# Substitutions in a minibinder against Fc receptor-like protein 5

Our starting design is an 86-residue helical minibinder that rests its second and third helices, and the loop between them, against Fc receptor-like protein 5 from Percomorphaceae, possibly a single domain of it. Nothing here is measured: every structure and binding outcome is a prediction.

Target: MDQTSLLWLFVSSLLFCTTNQASLTVSPSRSQMFKGEFVSLSCEEDDSSAGWKLRRNTTRDTRKECEDGWGIPAGSSCNISYMLPWDSGVYWCESREGATSNRINITVTGKIRLWS

Starting binder: DNVLSKESVKELKRRFKQVAKELDSKERKKYLKRVDRINAVIDDPDQTASQKIPATINFLKEAKLLIKNKKARKLIQQIIEKLENN

In silico complex, binder last:
Amino acid sequence: MDQTSLLWLFVSSLLFCTTNQASLTVSPSRSQMFKGEFVSLSCEEDDSSAGWKLRRNTTRDTRKECEDGWGIPAGSSCNISYMLPWDSGVYWCESREGATSNRINITVTGKIRLWS
Amino acid sequence: DNVLSKESVKELKRRFKQVAKELDSKERKKYLKRVDRINAVIDDPDQTASQKIPATINFLKEAKLLIKNKKARKLIQQIIEKLENN
């Protein structure tokens, strides 16, 4: 391989490594929540120009954004100030072009008392 | 008493409707989605008034963030103040 081919392979590798990625984080950092808890969800993204949005599927919502009424946007986060059983479902980040983050399945329980 | 009476619930829900009447269709949709969540808390038989009132106040403060209508925001603030004085 000549120098031009090696440079092209190197540049191509760098372009391939630039990614449209996000990671969903949730606070508190668990998937099981109790009714009435405050929960904050955040898209941790490497490219803010990619149009990442927090979405969820529940029994009441299909691919709904935070601003569609299930949460309150707060900077890069979406806050649910009082978890309800109908907030149980799958949460993820989705880019404008359809890339997705990890998915978190949140379960909200209402009448379970903590054992410990 | 630490119980939210049926009369108080009826008055709260009447005031929620009063706010909705001041809003245009766009703001009303956002506001009514918040009211649905408030009603889920108010109507929860497993919660006491001490649990319901702070949650309702928080939801009403959030609702004010979603709307710009001055009359509606004032009506919401009046509801918050009545709940805080309880």
């Amino acid at each position: 391989m000549d120098q031009t081919s090696l440079l092209w392979l190197f540049v191509s590798s760098l372009l391939f490594c630039t990614t449209n990625q996000a990671s969903l984080t949730v606070s508190p950092s668990r998937s099981q929540m109790f009714k009435g808890e405050f929960v904050s969800l955040s898209c941790e993204e490497d490219d803010s120009s990619a149009g990442w949005k927090l979405r969820r599927n529940t029994t009441r919502d299909t691919r709904k954004e935070c601003e569609d009424g299930w949460g309150i946007p707060a900077g890069s986060s979406c806050n649910i100030s009082y978890m309800l059983p109908w907030d149980s479902g799958v949460y993820w980040c989705e880019s404008r072009e359809g890339a997705t983050s990890n998915r978190i399945n949140i379960t909200v329980t209402g009448k379970i008392r903590l054992w410990s | 008493d630490n119980v939210l009476s049926k009369e108080s619930v009826k008055e709260l829900k009447r005031r929620f409707k009063q706010v909705a009447k001041e809003l245009d269709s766009k703001e009303r949709k956002k506001y009514l989605k918040r009211v649905d969540r408030i009603n889920a808390v108010i109507d929860d038989p497993d919660q006491t008034a001490s649990q319901k009132i702070p949650a309702t106040i928080n939801f009403l403060k959030e609702a004010k963030l979603l709307i710009k209508n001055k009359k509606a925001r004032k009506l919401i603030q009046q509801i918050i103040e009545k709940l805080e004085n309880n």

On helix 2, the binder's K33 and R34 hydrogen-bond to the target's backbone, R37 pairs with target D87, and A40 and V41 cover target L84, W86 and Y82. The binder's loop residues D44 and D46 pair with target K35 and K111, while helix 3 meets target I72, S81 and Y82. Each step makes substitutions in the binder and is compared with the parent sequence, the best design up to that point.

## R37I

Is R37I worth making? Probably not; binding is predicted to fall. R37, on helix 2, forms a salt bridge with target D87, hydrogen-bonds to the backbone of Y82 and lies against L84. Isoleucine can supply neither polar interaction, which may be why the variant has no reliable placement.

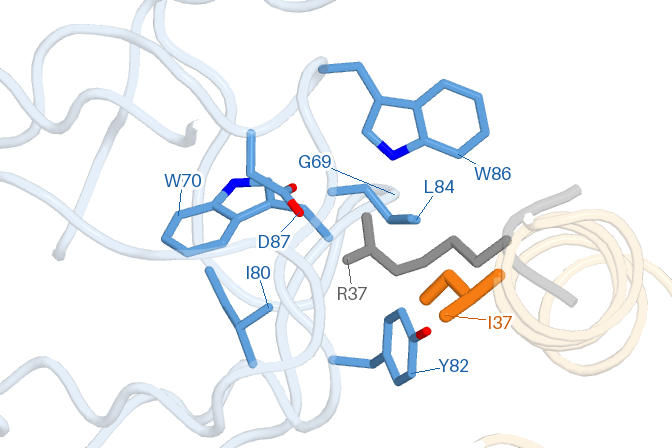
R37I near target Y82, L84 and D87, with the old side chain gray, the new one orange and target residues blue. Throughout, dashed lines are the polar contacts of just the one model drawn; a bond that most other predictions lack is treated as absent in the text.

## R34S, R37V and V41F

Are R34S, R37V and V41F together deleterious? Yes, severely so in the prediction, and the binding mode becomes uncertain. Shortening both arginines probably forfeits their bonds to target G69, Y82 and D87, while phenylalanine may crowd target Y82. We cannot divide the blame.

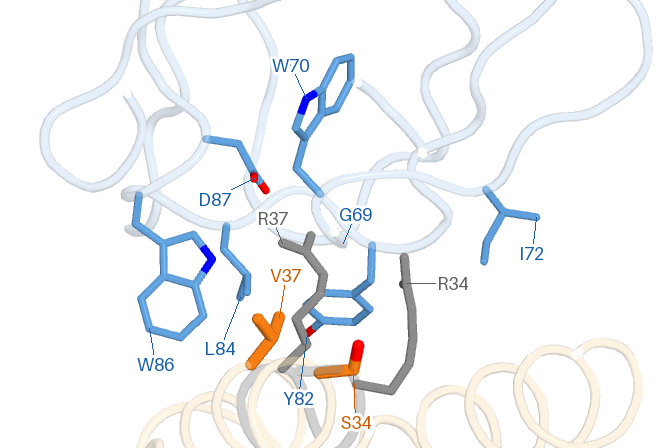
R37V and R34S, overlaid on the parent's pose, near target G69, Y82 and D87.

## A40F and E62L

With A40F and E62L, does the binder hold on as well as before? No, it is expected to hold less well, and its position is unresolved. Phenylalanine may be too large where A40 meets target L84 and W86, and leucine cannot keep the hydrogen bond from E62, on helix 3, to target S81.

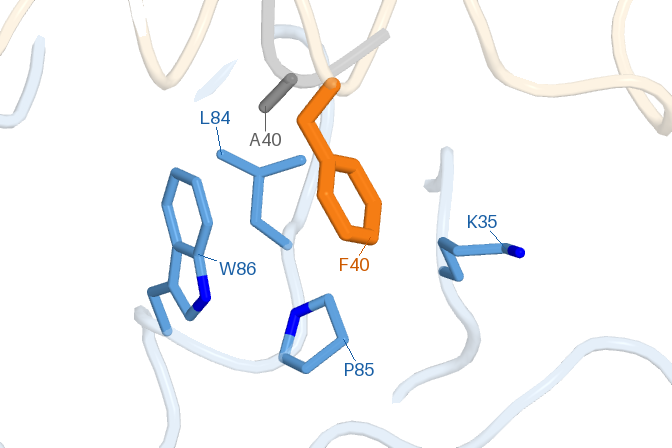
A40F beside target L84, P85 and W86.

## K33P

True or false: K33P weakens binding. False; predicted binding strengthens, and this becomes the parent sequence. K33 hydrogen-bonds to the backbone of target D68, whereas proline makes no consistent contact in this model. The contacts do not explain the gain.

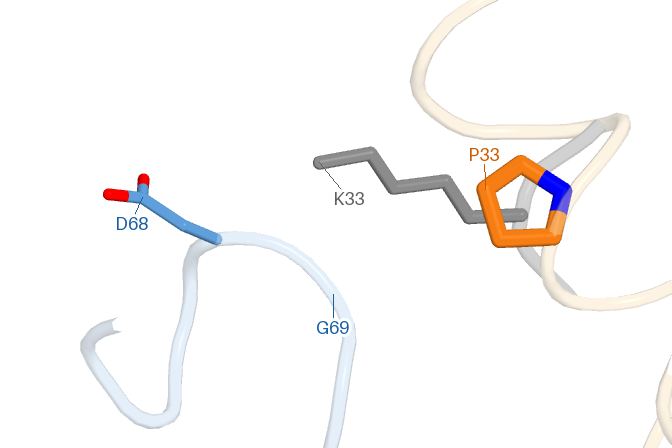
K33P near target D68 and G69.

## R37E and A40V

Does the R37E and A40V variant lose or gain affinity? It loses a great deal of predicted affinity, and no dependable pose emerges. Glutamate would face target D87 with a like charge, and valine adds bulk against target L84 and W86. Either could contribute.

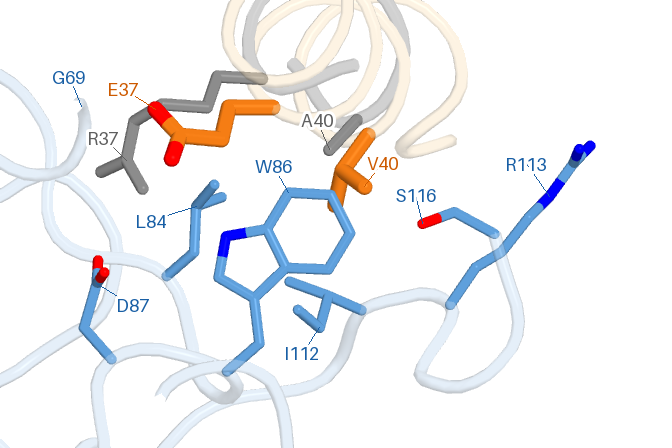
R37E and A40V, overlaid on the parent's pose, near target L84, W86 and D87.

## D44S

Would you call D44S affinity-enhancing, reducing or neutral? Strongly reducing, by prediction. The loop aspartate forms a salt bridge with target K35, and serine is shorter and uncharged. This substitution alone leaves the complex poorly defined, suggesting that the charge pair helps locate the binder.

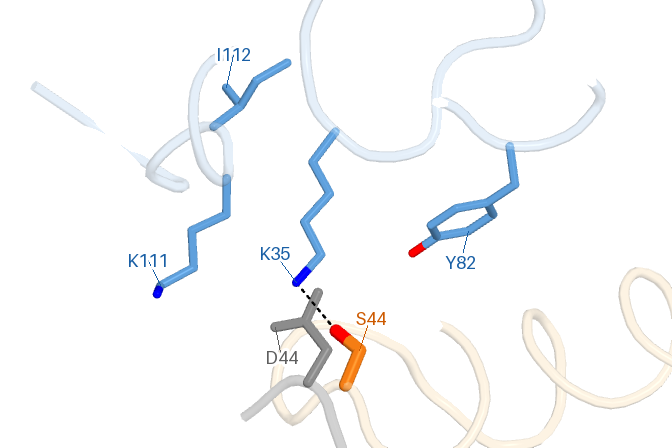
D44S near target K35 and Y82.

## R37F

Is R37F worth a try? Probably not; a large drop in binding is predicted, with no trustworthy placement. A ring might suit the target's L84 and W86, but it cannot replace arginine's bonds to D87 and the Y82 backbone. Hydrophobic contact alone seems insufficient here.

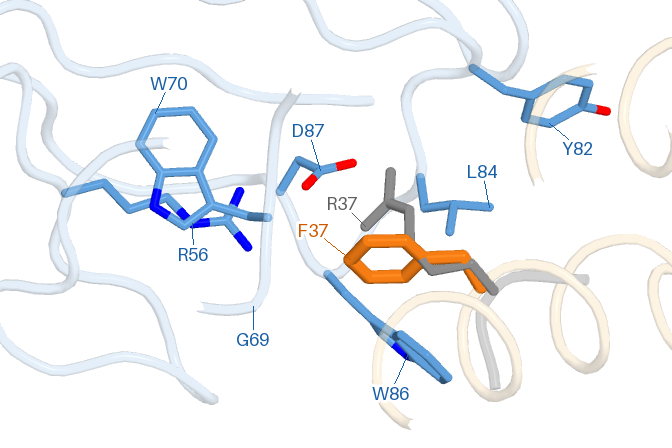
R37F among target Y82, L84, W86 and D87.

## R37F and D44Q

Is R37F deleterious when joined by D44Q? Yes, the pair is predicted to bind far worse, again without a settled pose. The salt bridges to target D87 and K35 both lose their binder charge. R37F is already damaging alone, so we learn little about glutamine.

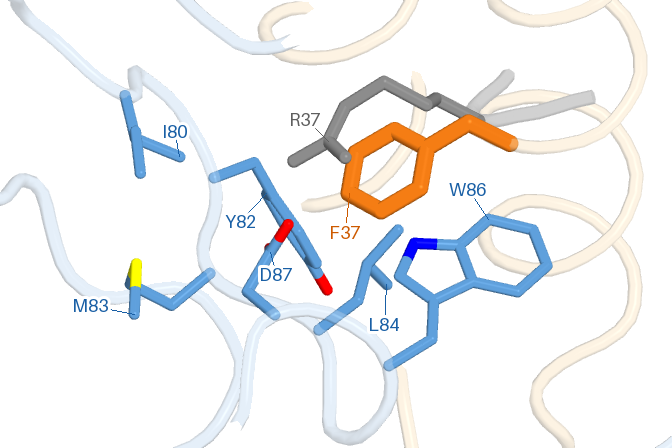
R37F, overlaid on the parent's pose, near target Y82, L84 and D87.

## D36N, D43N and E62L

Does a binder with D36N, D43N and E62L keep its grip? Not fully; the computed hold is weaker. On helix 2, D36 only grazes target R60 and W86, N36 grazes just W86, and position 43 makes no lasting contact either way. L62 touches target G69 and I72 but gives up the bond to S81.

Elsewhere, the binder's D44 and Q47 gain hydrogen bonds, while R34, R37 and F59 lose contacts with target G71, L84 and Y82, respectively. The interface appears to shift, with no single cause isolated.

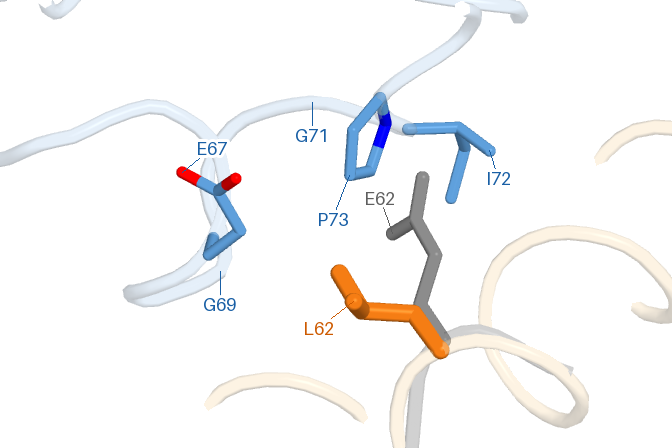
E62L near target G69 and I72, with the parent binder overlaid on the new pose.

## D44N, F59M and E62R

True or false: D44N, F59M and E62R make a weaker binder. True, much weaker in the prediction, and its placement is unclear. Asparagine removes the charge facing target K35, methionine replaces a ring against Y82, and arginine reverses the charge beside S81. After D44S, the first is a plausible suspect.

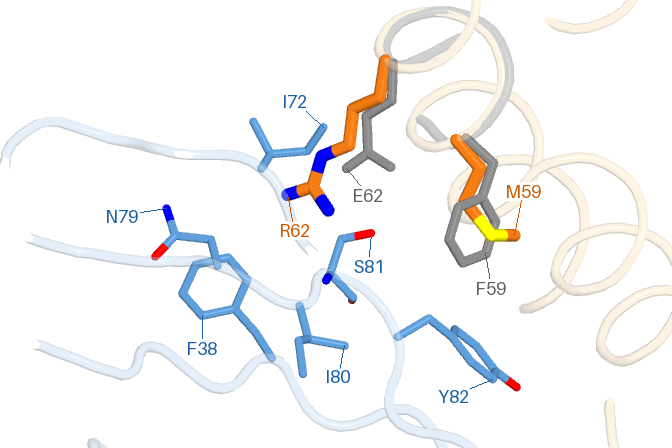
E62R and F59M, overlaid on the parent's pose, near target I72, S81 and Y82.

## R37K and A55I

Do R37K and A55I lose or gain affinity? They gain predicted affinity, and both join the parent sequence. Lysine keeps arginine's interactions with target D87, Y82, L84 and W86, without its close approach to the like-charged target R56. Isoleucine, on helix 3, offers target Y82 more hydrophobic surface than alanine.

The binder's D36 also gains a salt bridge to target R60 and contact with W86, and K30 reaches target E67. Less repulsion and fuller packing could both help.

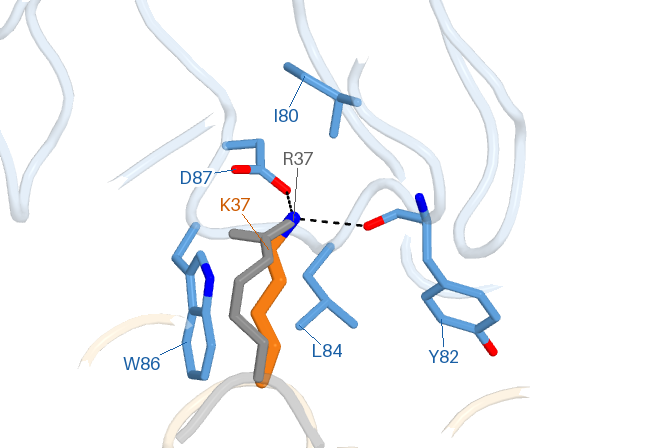
R37K among target Y82, L84, W86 and D87.

## R34V, K37I and F59V

How would you classify R34V, K37I and F59V together? As sharply affinity-reducing in the model. V34 loses arginine's hold on target W70 and the G71 backbone, I37 retains only L84, and V59 leaves Y82 and just brushes S81. These short, branched side chains apparently cannot replace the reach and bonding of the originals.

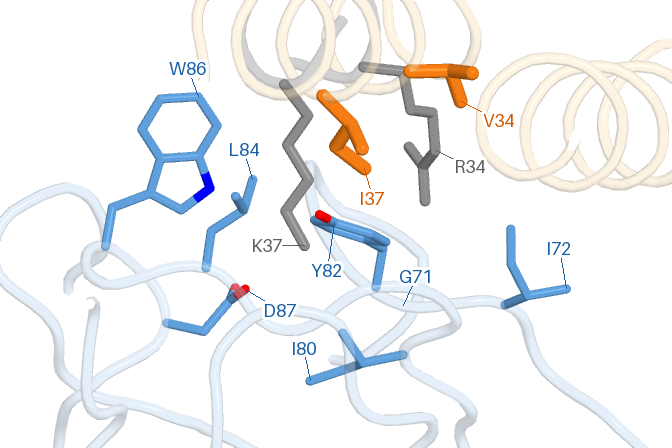
K37I and R34V near target G71, L84 and D87.

## R34S and K37R

Are R34S and K37R worthwhile? Probably not; weaker binding is expected. Serine abandons target W70 and G71. Arginine at 37 keeps the D87 salt bridge but again approaches target R56, and the binder's K30 loses target E67. Lost contact and renewed repulsion may both matter.

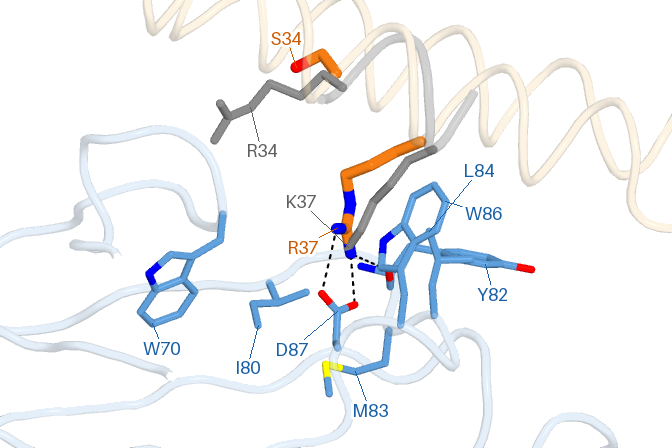
K37R and R34S near target W70, Y82 and D87.

## R14Q, D36E and F59L

Are R14Q, D36E and F59L deleterious? No, they are predicted to be advantageous, and all three enter the parent sequence. Position 14, on helix 1, has no regular target contact before or after. E36 preserves the R60 salt bridge and W86 contact with a longer arm, while L59 only skims target Y82 and S81.

The binder's R34 adds hydrogen bonds to the backbone of target E67 and W70, although K30 loses E67. Better seating of R34 might explain the gain, but no one substitution can claim it.

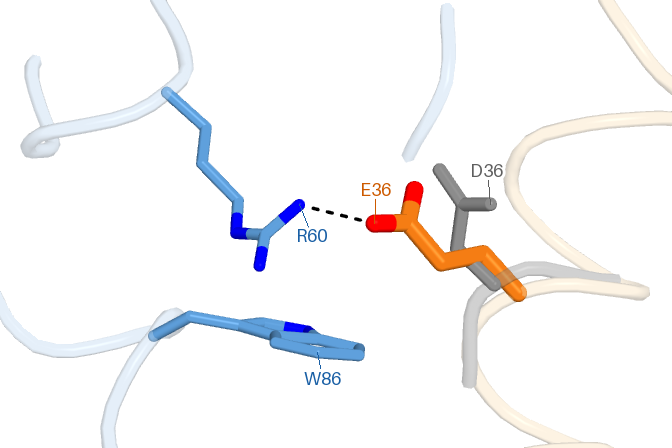
D36E beside target R60 and W86.

## D46Q and E62D

With D46Q and E62D, does the binder hold on as well? Yes, about as well by prediction, so the parent sequence stays. In the loop, Q46 turns a faint contact with target K35 into a hydrogen bond, and D62 keeps glutamate's contacts with I72 and S81. New contacts from binder K30 and L59 bring no evident net benefit.

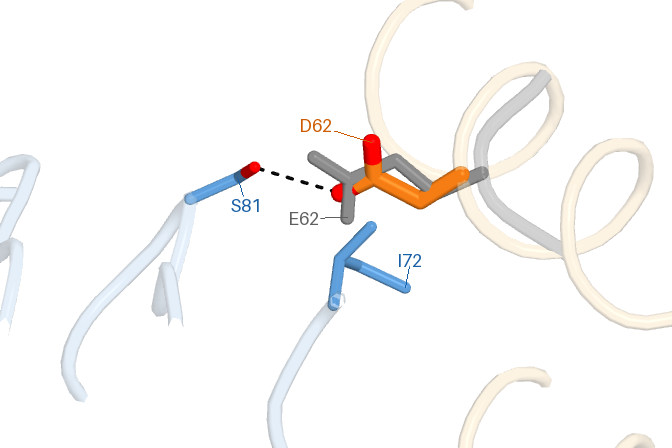
E62D beside target I72 and S81.

## R34V, L59Y and L66Y

True or false: R34V, L59Y and L66Y weaken binding. True; the predicted loss is large, and the pose is in doubt. Valine cannot reproduce arginine's three-residue hold on the target backbone. The tyrosines, both on helix 3, may also crowd target Y82 at position 59 and E67 and I72 at position 66.

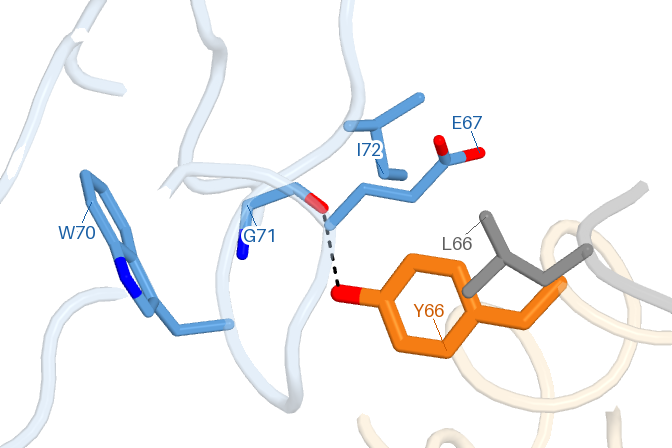
L66Y near target E67 and I72.

## R34W and E36V

Do R34W and E36V lose or gain affinity? They lose heavily in the prediction. Tryptophan spreads across target G69 through I72 but makes none of arginine's backbone hydrogen bonds. Valine keeps W86 but drops the R60 salt bridge, and binder Q47 loses target I112. Nonpolar contact seems a poor exchange for these polar bonds.

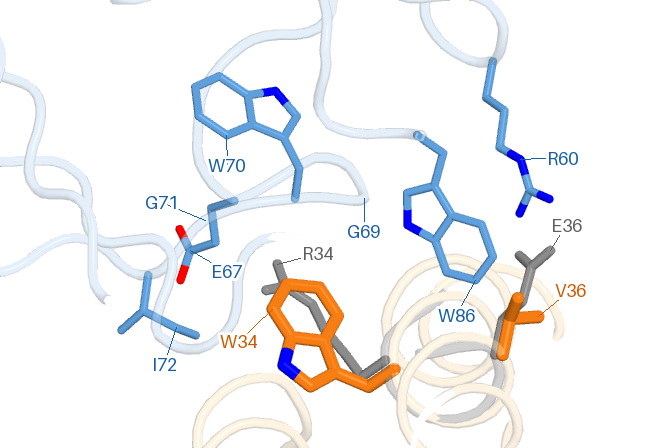
R34W and E36V near target R60, W70, G71 and W86.

## K37Y and Q47K

Are K37Y and Q47K enhancing, reducing or neutral? Reducing, for predicted affinity. Tyrosine touches target L84 and hydrogen-bonds to D87, but lacks the salt bridge and the bond to the Y82 backbone. In the loop, K47 rests against target Y82, losing glutamine's hydrogen bond to it and contact with I112. Both exchanges could contribute.

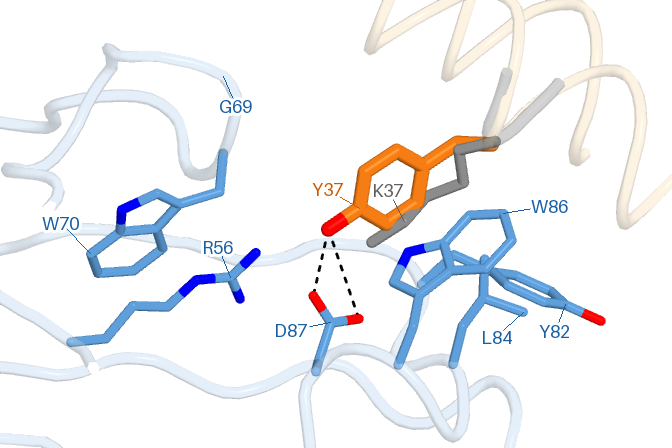
K37Y near target Y82, L84 and D87.

## What the target asks of a binder

The best design carries R14Q, K33P, D36E, R37K, A55I and F59L. It has a confidently modelled interface and far better predicted binding than the start.

Final binder: DNVLSKESVKELKQRFKQVAKELDSKERKKYLPRVEKINAVIDDPDQTASQKIPITINLLKEAKLLIKNKKARKLIQQIIEKLENN

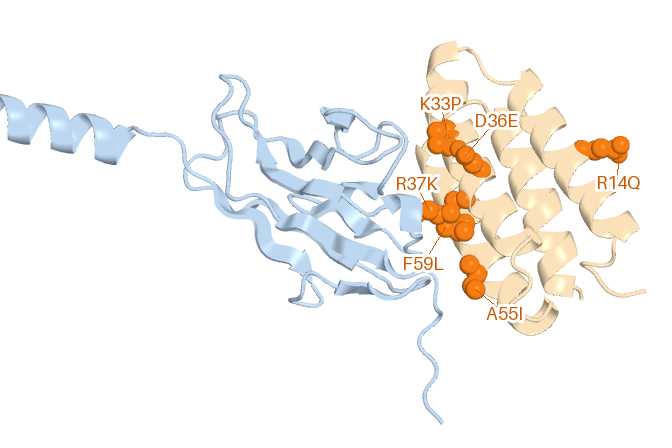
The final complex, with the target pale blue, the binder pale orange and side chains that differ from the start as orange spheres.

The predictions favor a positive side chain at binder position 37, pairing with target D87 and bonding to the Y82 backbone, and an aspartate at 44 facing target K35. Single substitutions support both. Evidence from combined changes also favors lysine as the charge at 37, arginine at 34 for the backbone of target E67, W70 and G71, and an acid at 36 for R60.

Around these, the favored design has proline at binder position 33, now touching target G69, a small alanine at 40 against W86, and hydrophobic V41 and I55 against Y82. Its Q47 bonds to target Y82, N58 and an acid at 62 bond to S81, and L66 covers E67 and I72.

Above all, the predictions argue against trading the charged residues at 34, 36, 37 and 44 for neutral or hydrophobic ones, even where the replacement touches more of the target.